Interviewer: The target is a bacterial Fido domain-containing protein.

Target sequence: MPNEGIQFLSVDEAIAIHDRLIERFGGKSGIRDKGLLESALFRPQTGYYDDIAELAAALFESLILNHAFVDGNKRVAFFATDTFLRLNGWKLSVETESAHTFIVGMLERGDCSYERLLPWIKESLVRI

Starting nanobody, numbered sequentially along its chain: QVQLVESGGGLVQAGGSLRLSCAASGSTSGILITGWYRQAPGKQRELVAAIALGDTTNYADSVKGRFTISRGNAKNTVYLQMNSLSVEDTAVYYCAALDVSGFSLDVSSGDYPYWGQGTQVTVSS

In silico complex, binder last:
């Protein structure tokens, strides 16, 4: 019964987030591959993950790897994961600038992975 | 910047109902999720309910079936309908919002997440 009571993001929620991010930050709208989006959002629900930090790391990585939108995939991965955490009553800690530097650096280097995300998320995660 | 103002709190008898409102103003177009939180005397603040941009909702187990979070037709208001209130629901209720400038790319030190000042709900037996 791990993860009972967790509210997962739907495809419609991820699309809404993407639309808002394109509206605010610019870029091309559109979904490149809806099947890859569906797969990315389902990965945390596959039963291989034991807690909210693992779910968040899986969600983030899968949204980056699957690259389902025409544009804004890095931003969607970031904000969808943040939305997922807050929807479930969690947030990353007050070290926001440290977290920002870590996440932005990882995305710029192209080395975002579950294995790098998970320890950082576990250290930073607190209840709201 | 976003400002949040709660209203609708007050004194109510056990078994009664209240409806809280959270009105958002300012640069509200970037809000991704709005939540209701509460803090009783001597306790940690806890999530009560949250609503995400696409209207996905979540509730604390203690309020499921009794409380409903919803978004108003006029956009920038989120409501918490609280039914079947008990003494254990007595708390200060806060609304909070995350927008696109929060944790991520446009971090503003000092203003994350946005919180209202709170509204007192007191349930008497």
């Amino acid at each position: 019964m791990p993860n009972e009571g967790i509210q997962f993001l739907s495809v419609d929620e991820a699309i809404a987030i993407h639309d808002r991010l394109i509206e605010r930050f610019g870029g091309k709208s559109g979904i490149r591959d809806k099947g890859l989006l569906e797969s990315a959002l389902f990965r945390p629900q596959t039963g291989y993950y034991d807690d909210i930090a693992e779910l968040a790391a899986a969600l983030f990585e899968s949204l980056i790897l699957n690259h389902a939108f025409v544009d804004g995939n890095k931003r969607v991965a970031f904000f969808a994961t943040d939305t997922f955490l807050r929807l479930n009553g969690w947030k990353l800690s007050v070290e926001t600038e440290s977290a920002h530097t870590f996440i932005v650096g990882m995305l710029e280097r192209g080395d975002c992975s579950y294995e790098r995300l998970l320890p950082w998320i576990k250290e930073s995660l607190v209840r709201i | 910047q976003v400002q949040l103002v709660e209203s609708g709190g007050g004194l109510v008898q056990a078994g009664g109902s209240l409806r809280l409102s959270c009105a958002a103003s300012g640069s509200t177009s970037g809000i991704l999720i709005t939540g209701w939180y509460r803090q009783a005397p001597g306790k940690q603040r806890e999530l009560v309910a949250a609503i995400a941009l696409g209207d996905t909702t979540n509730y604390a187990d203690s309020v499921k079936g009794r409380f409903t979070i919803s978004r108003g037709n006029a956009k920038n208001t989120v409501y918490l309908q609280m039914n079947s209130l008990s003494v254990e629901d007595t708390a200060v209720y806060y609304c909070a919002a995350l927008d696109v400038s929060g944790f991520s790319l446009d971090v503003s030190s000092g203003d994350y997440p946005y919180w209202g000042q709170g509204t007192q709900v007191t349930v008497s037996s």

Designer: All structures and binding effects here are computed predictions, not experimental measurements.

Interviewer: What does A52G do in the binder's CDR2?

Designer: Predicted affinity falls. Alanine rests against target E13, whereas the glycine mutant has no reliably modelled placement. Losing the methyl group may remove support or loosen the loop. The starting design remains the current lead.

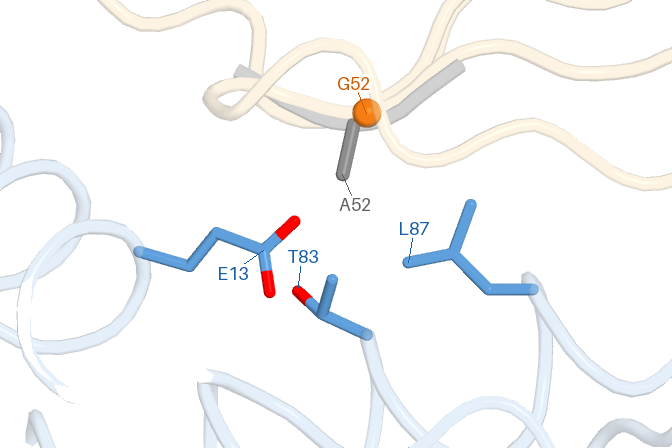
A52G beside target E13, T83 and L87, with the old side chain gray, the new one orange and target residues blue. In every panel, a dashed line is a polar contact in that particular model; the text counts only contacts that most of the models share.

Interviewer: And I33L, in CDR1?

Designer: Computed binding goes up, making this mutant the current lead. Both isomers touch target R86 and L87, so leucine's shape may act through its surroundings. Binder L32, L98 and S104 now reach target I17, T83 and F25, respectively, although CDR2 loses some contact with target E13 and Q7.

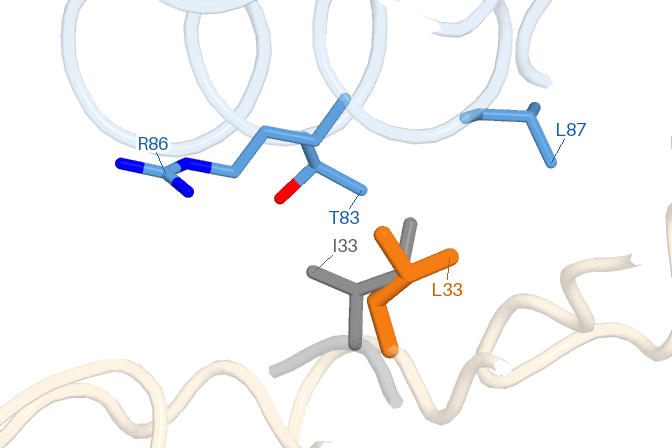
I33L with target T83, R86 and L87.

Interviewer: What happens with A52I?

Designer: It is a poorer predicted binder than the current lead. Alanine now only grazes target E13, while isoleucine meets E13, T83 and L87. However, the backbones of binder G54 and L105 lose hydrogen bonds to target E13 and H100, which may outweigh the added packing.

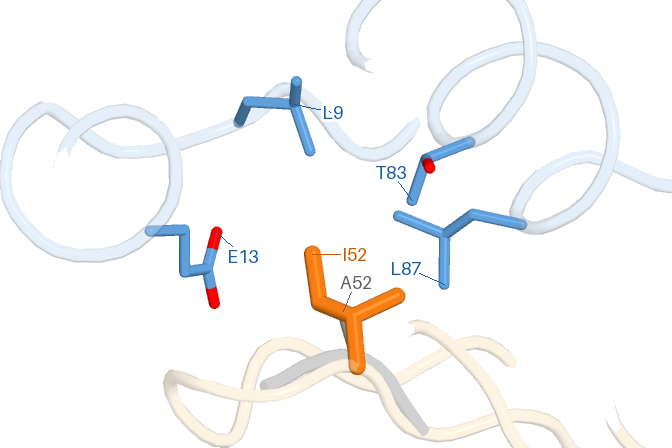
A52I among target L9, E13, T83 and L87.

Interviewer: How does F103S fare in CDR3?

Designer: Predicted affinity is about the same, so phenylalanine stays. Its ring lies against target F78, T96, A99 and H100, while serine finds no lasting partner. Binder V107 picks up target F78 and A99, suggesting that the loop can compensate.

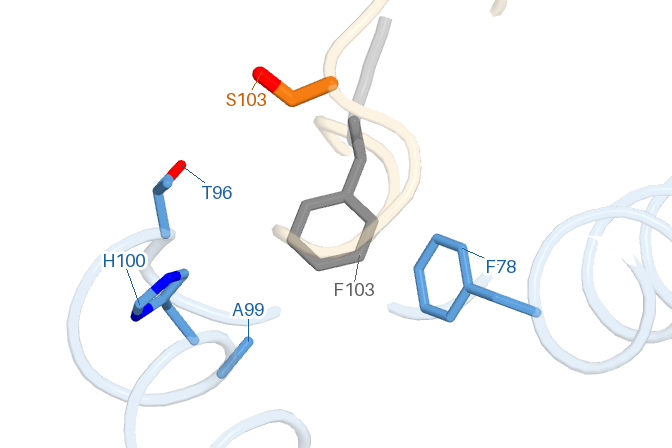
F103S with target F78, T96, A99 and H100.

Interviewer: What about T57I, in CDR2?

Designer: Computed binding hardly moves, and the substitution is not kept. Either side chain only skims target Q7 and L87, so a more hydrophobic residue probably has little surface to bury.

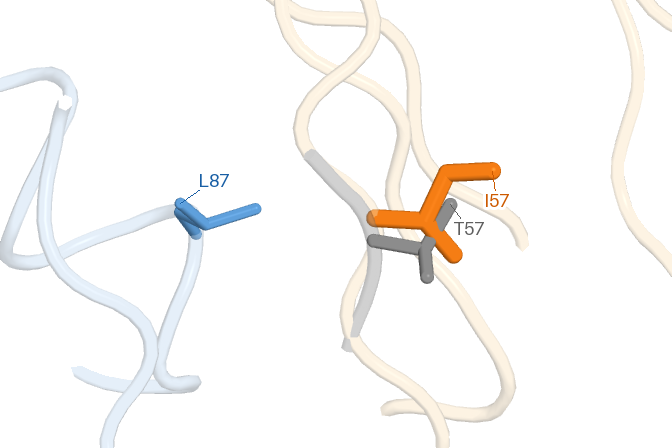
T57I near target L87.

Interviewer: And S29N, in CDR1?

Designer: Predicted affinity holds level, leaving the current lead in place. A backbone hydrogen bond to target R20 gives way to glancing contact with R20, E23 and R24. That bond appears dispensable here.

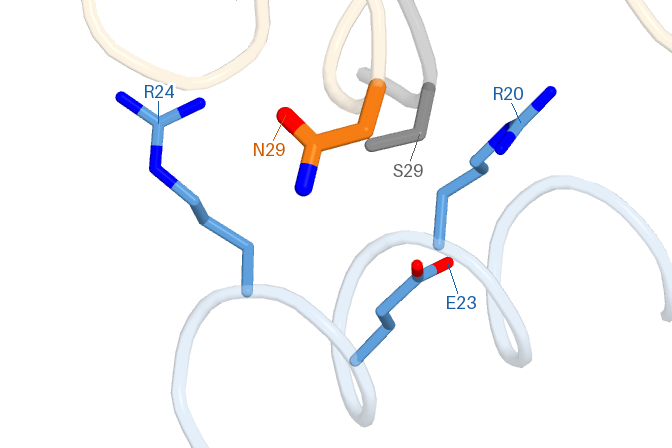
S29N beside target R20, E23 and R24.

Interviewer: What does T56R do in CDR2?

Designer: It is predicted to diminish binding sharply. Threonine hydrogen-bonds to target E13 through both side chain and backbone, but with arginine the binder's placement becomes uncertain. A positive charge might seem suited to glutamate, yet arginine is probably too long to preserve this close arrangement.

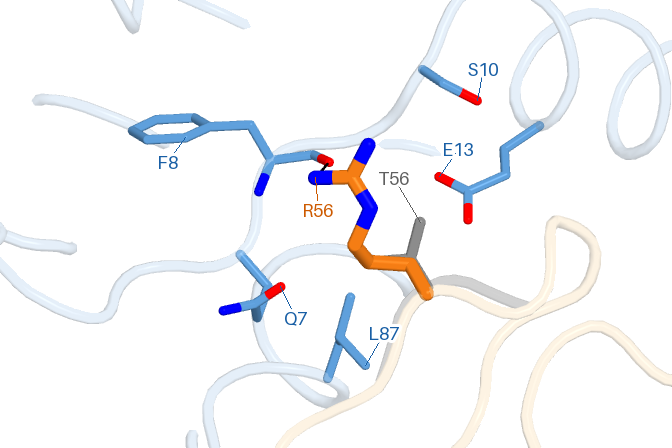
T56R with target Q7, F8, S10, E13 and L87.

Interviewer: How about S104L, in CDR3?

Designer: Computed binding is essentially unchanged, so serine stays. The position trades contact with target F25 for R75 and I103. Losses elsewhere, including the hydrogen bond from binder G54 to target E13, may cancel any benefit.

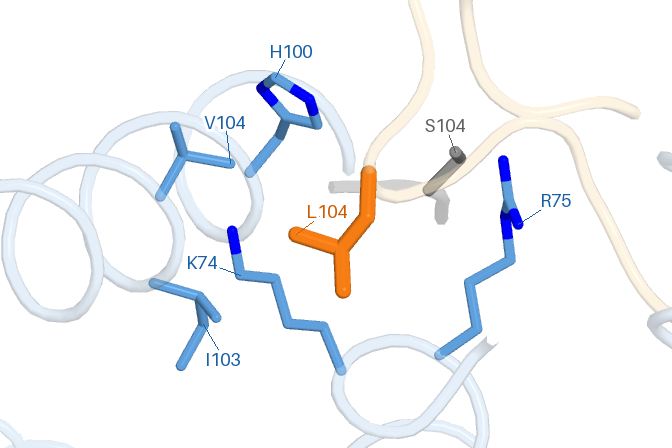
S104L near target R75 and I103, with the old binder overlaid on the new pose.

Interviewer: What comes of A52L?

Designer: Predicted affinity rises, and I33L/A52L becomes the current lead. Where alanine merely brushes target E13, leucine settles against E13 and L87, plausibly filling spare room beside these helical residues. Isoleucine reaches them too, with the opposite outcome, so exact shape seems to matter. The contacts alone don't settle why.

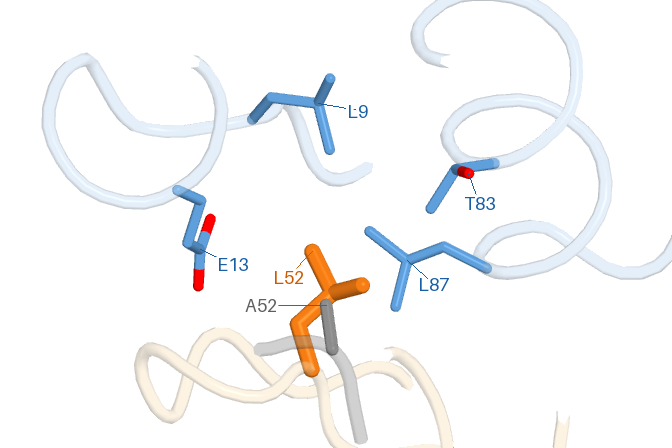
A52L among target L9, E13, T83 and L87.

Interviewer: And T56Q?

Designer: This mutant is expected to be a much weaker binder. Threonine's hydrogen-bonded fit to target E13 is replaced by no dependable arrangement. Glutamine can also donate hydrogen bonds, so, as with arginine, the likely problem is reach and geometry.

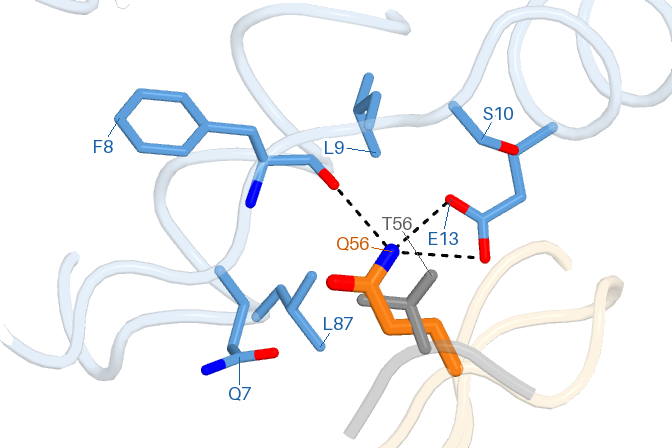
T56Q with target Q7, F8, L9, S10, E13 and L87.

Interviewer: What is the effect of D99R, in CDR3?

Designer: Computed binding goes down. Aspartate has no persistent target contact, but arginine brings a positive charge near target R24, where repulsion is likely. Neighbouring binder V100 also loses its contact with target F79. Aspartate stays.

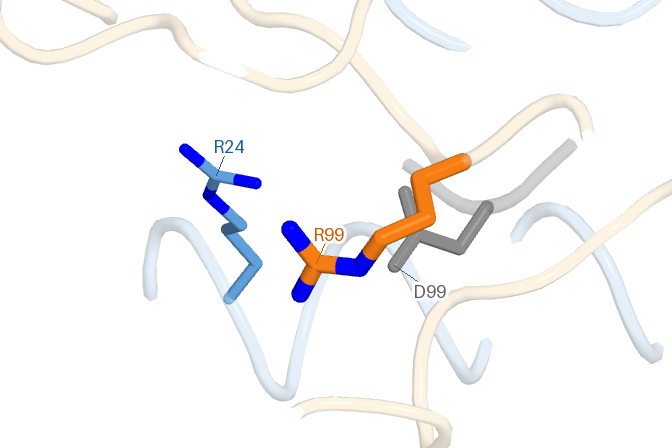
D99R near target R24.

Interviewer: And P113D, further along CDR3?

Designer: It is predicted to boost binding and joins the current lead. Proline makes no consistent contact, whereas aspartate forms salt bridges with target R86 and K91, a plausible source of the gain. The binder's framework also engages: Y37 hydrogen-bonds to the backbone of target R86, Q44 bonds to target R127, and R45 touches target I128.

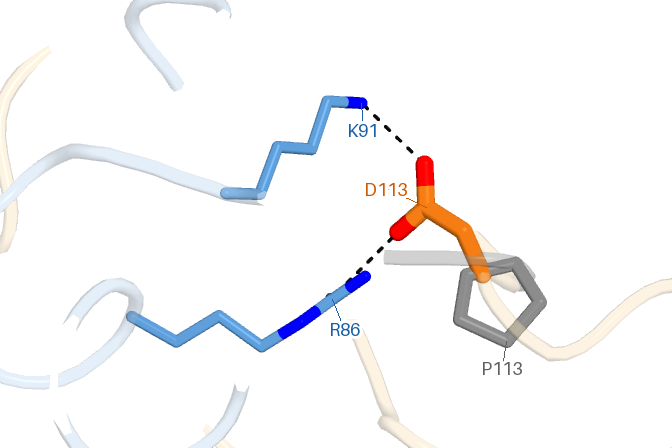
P113D with target R86 and K91, with the old binder overlaid on the new pose.

Interviewer: How does I31S fare in CDR1?

Designer: It is a better predicted binder, so the current lead becomes I31S/I33L/A52L/P113D. Local contacts don't explain this, since a backbone hydrogen bond to target R20 disappears and serine gains no stable partner. The benefit may be indirect: binder L33 now reaches target T83, and the backbones of binder G54 and D55 bond to target E13.

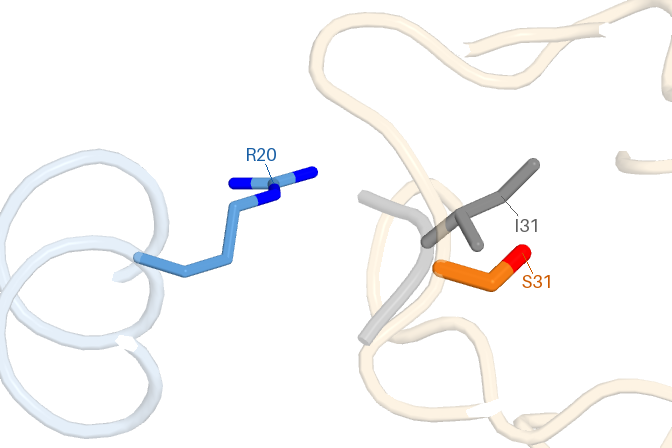
I31S beside target R20.

Interviewer: What happens with the reversion D113P?

Designer: Predicted affinity falls steeply, so aspartate stays. Proline still touches target R86 but cannot form the salt bridges to R86 and K91. Together with the forward substitution, this suggests that charge pairing matters more here than simple contact.

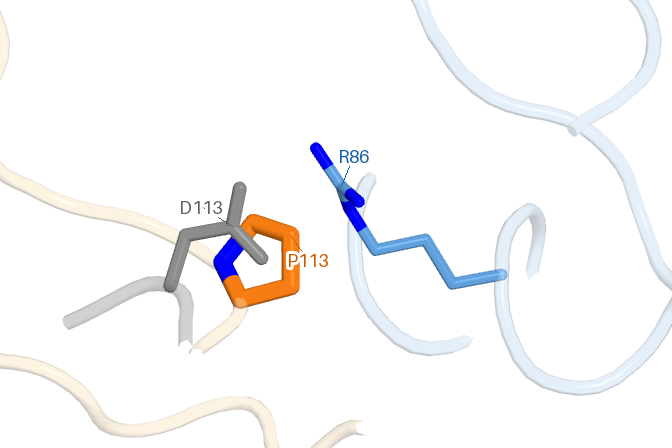
D113P near target R86, with the old binder overlaid on the new pose.

Interviewer: What about L52T?

Designer: Computed binding stays about level, and leucine is retained. Threonine loses contact with target T83 but still lies against E13 and L87, adding a hydrogen bond to E13 that may offset its smaller surface. It branches near the backbone as isoleucine does, so branching alone cannot explain the A52I result.

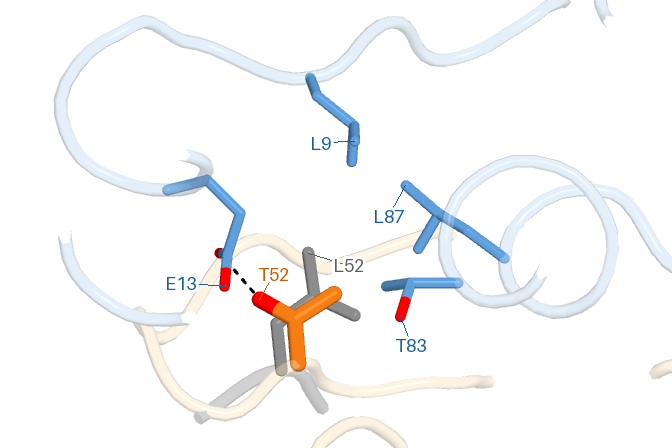
L52T among target L9, E13, T83 and L87.

Interviewer: And L52D?

Designer: It is a far poorer predicted binder. Leucine sits against target E13, T83 and L87, but this mutant docks differently, with aspartate forming a salt bridge to target R75. A negative charge is probably unwelcome between acidic E13 and hydrophobic L87.

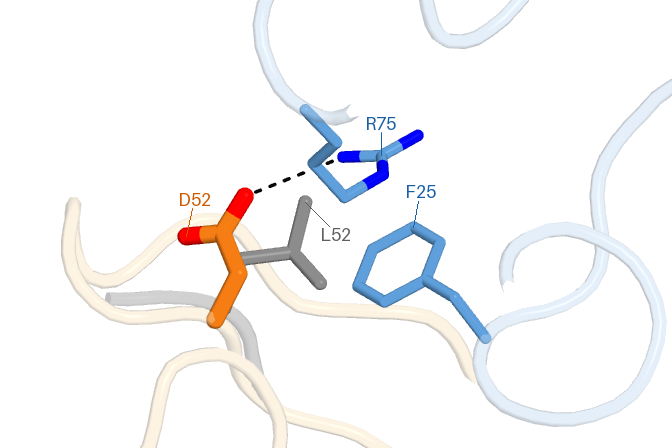
L52D with target F25 and R75.

Interviewer: Which design comes out best overall?

Designer: I31S/I33L/A52L/P113D, which has a confidently modelled interface and is expected to be a much stronger binder than the starting nanobody.

Its sequence: QVQLVESGGGLVQAGGSLRLSCAASGSTSGSLLTGWYRQAPGKQRELVAAILLGDTTNYADSVKGRFTISRGNAKNTVYLQMNSLSVEDTAVYYCAALDVSGFSLDVSSGDYDYWGQGTQVTVSS

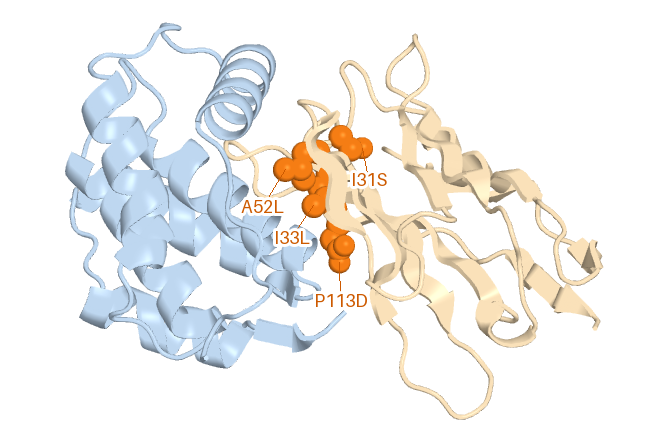
The whole final complex, with the target pale blue, the binder pale orange and side chains that differ from the start as orange spheres.

Interviewer: What does this target want from a binder?

Designer: The predictions favor hydrophobic packing on its helices, supported by well-placed polar groups. Leucine suits binder positions 33 and 52, around target T83 and L87. Threonine does about as well at 52, while glycine, isoleucine and especially aspartate are disfavored. Binder L32, L98, V100, F103 and Y112 cover the area around target F79, though the ring at 103 appears replaceable and the others are untested.

For polar contacts, the predictions favor threonine at binder 56, which joins the backbones of 54 and 55 in holding target E13, and aspartate at binder 113, facing target R86 and K91. Serine is preferred over isoleucine at binder 31, perhaps indirectly. They argue against long side chains such as arginine or glutamine at binder 56, a positive charge at binder 99 near target R24, and giving up the negative charge at binder 113.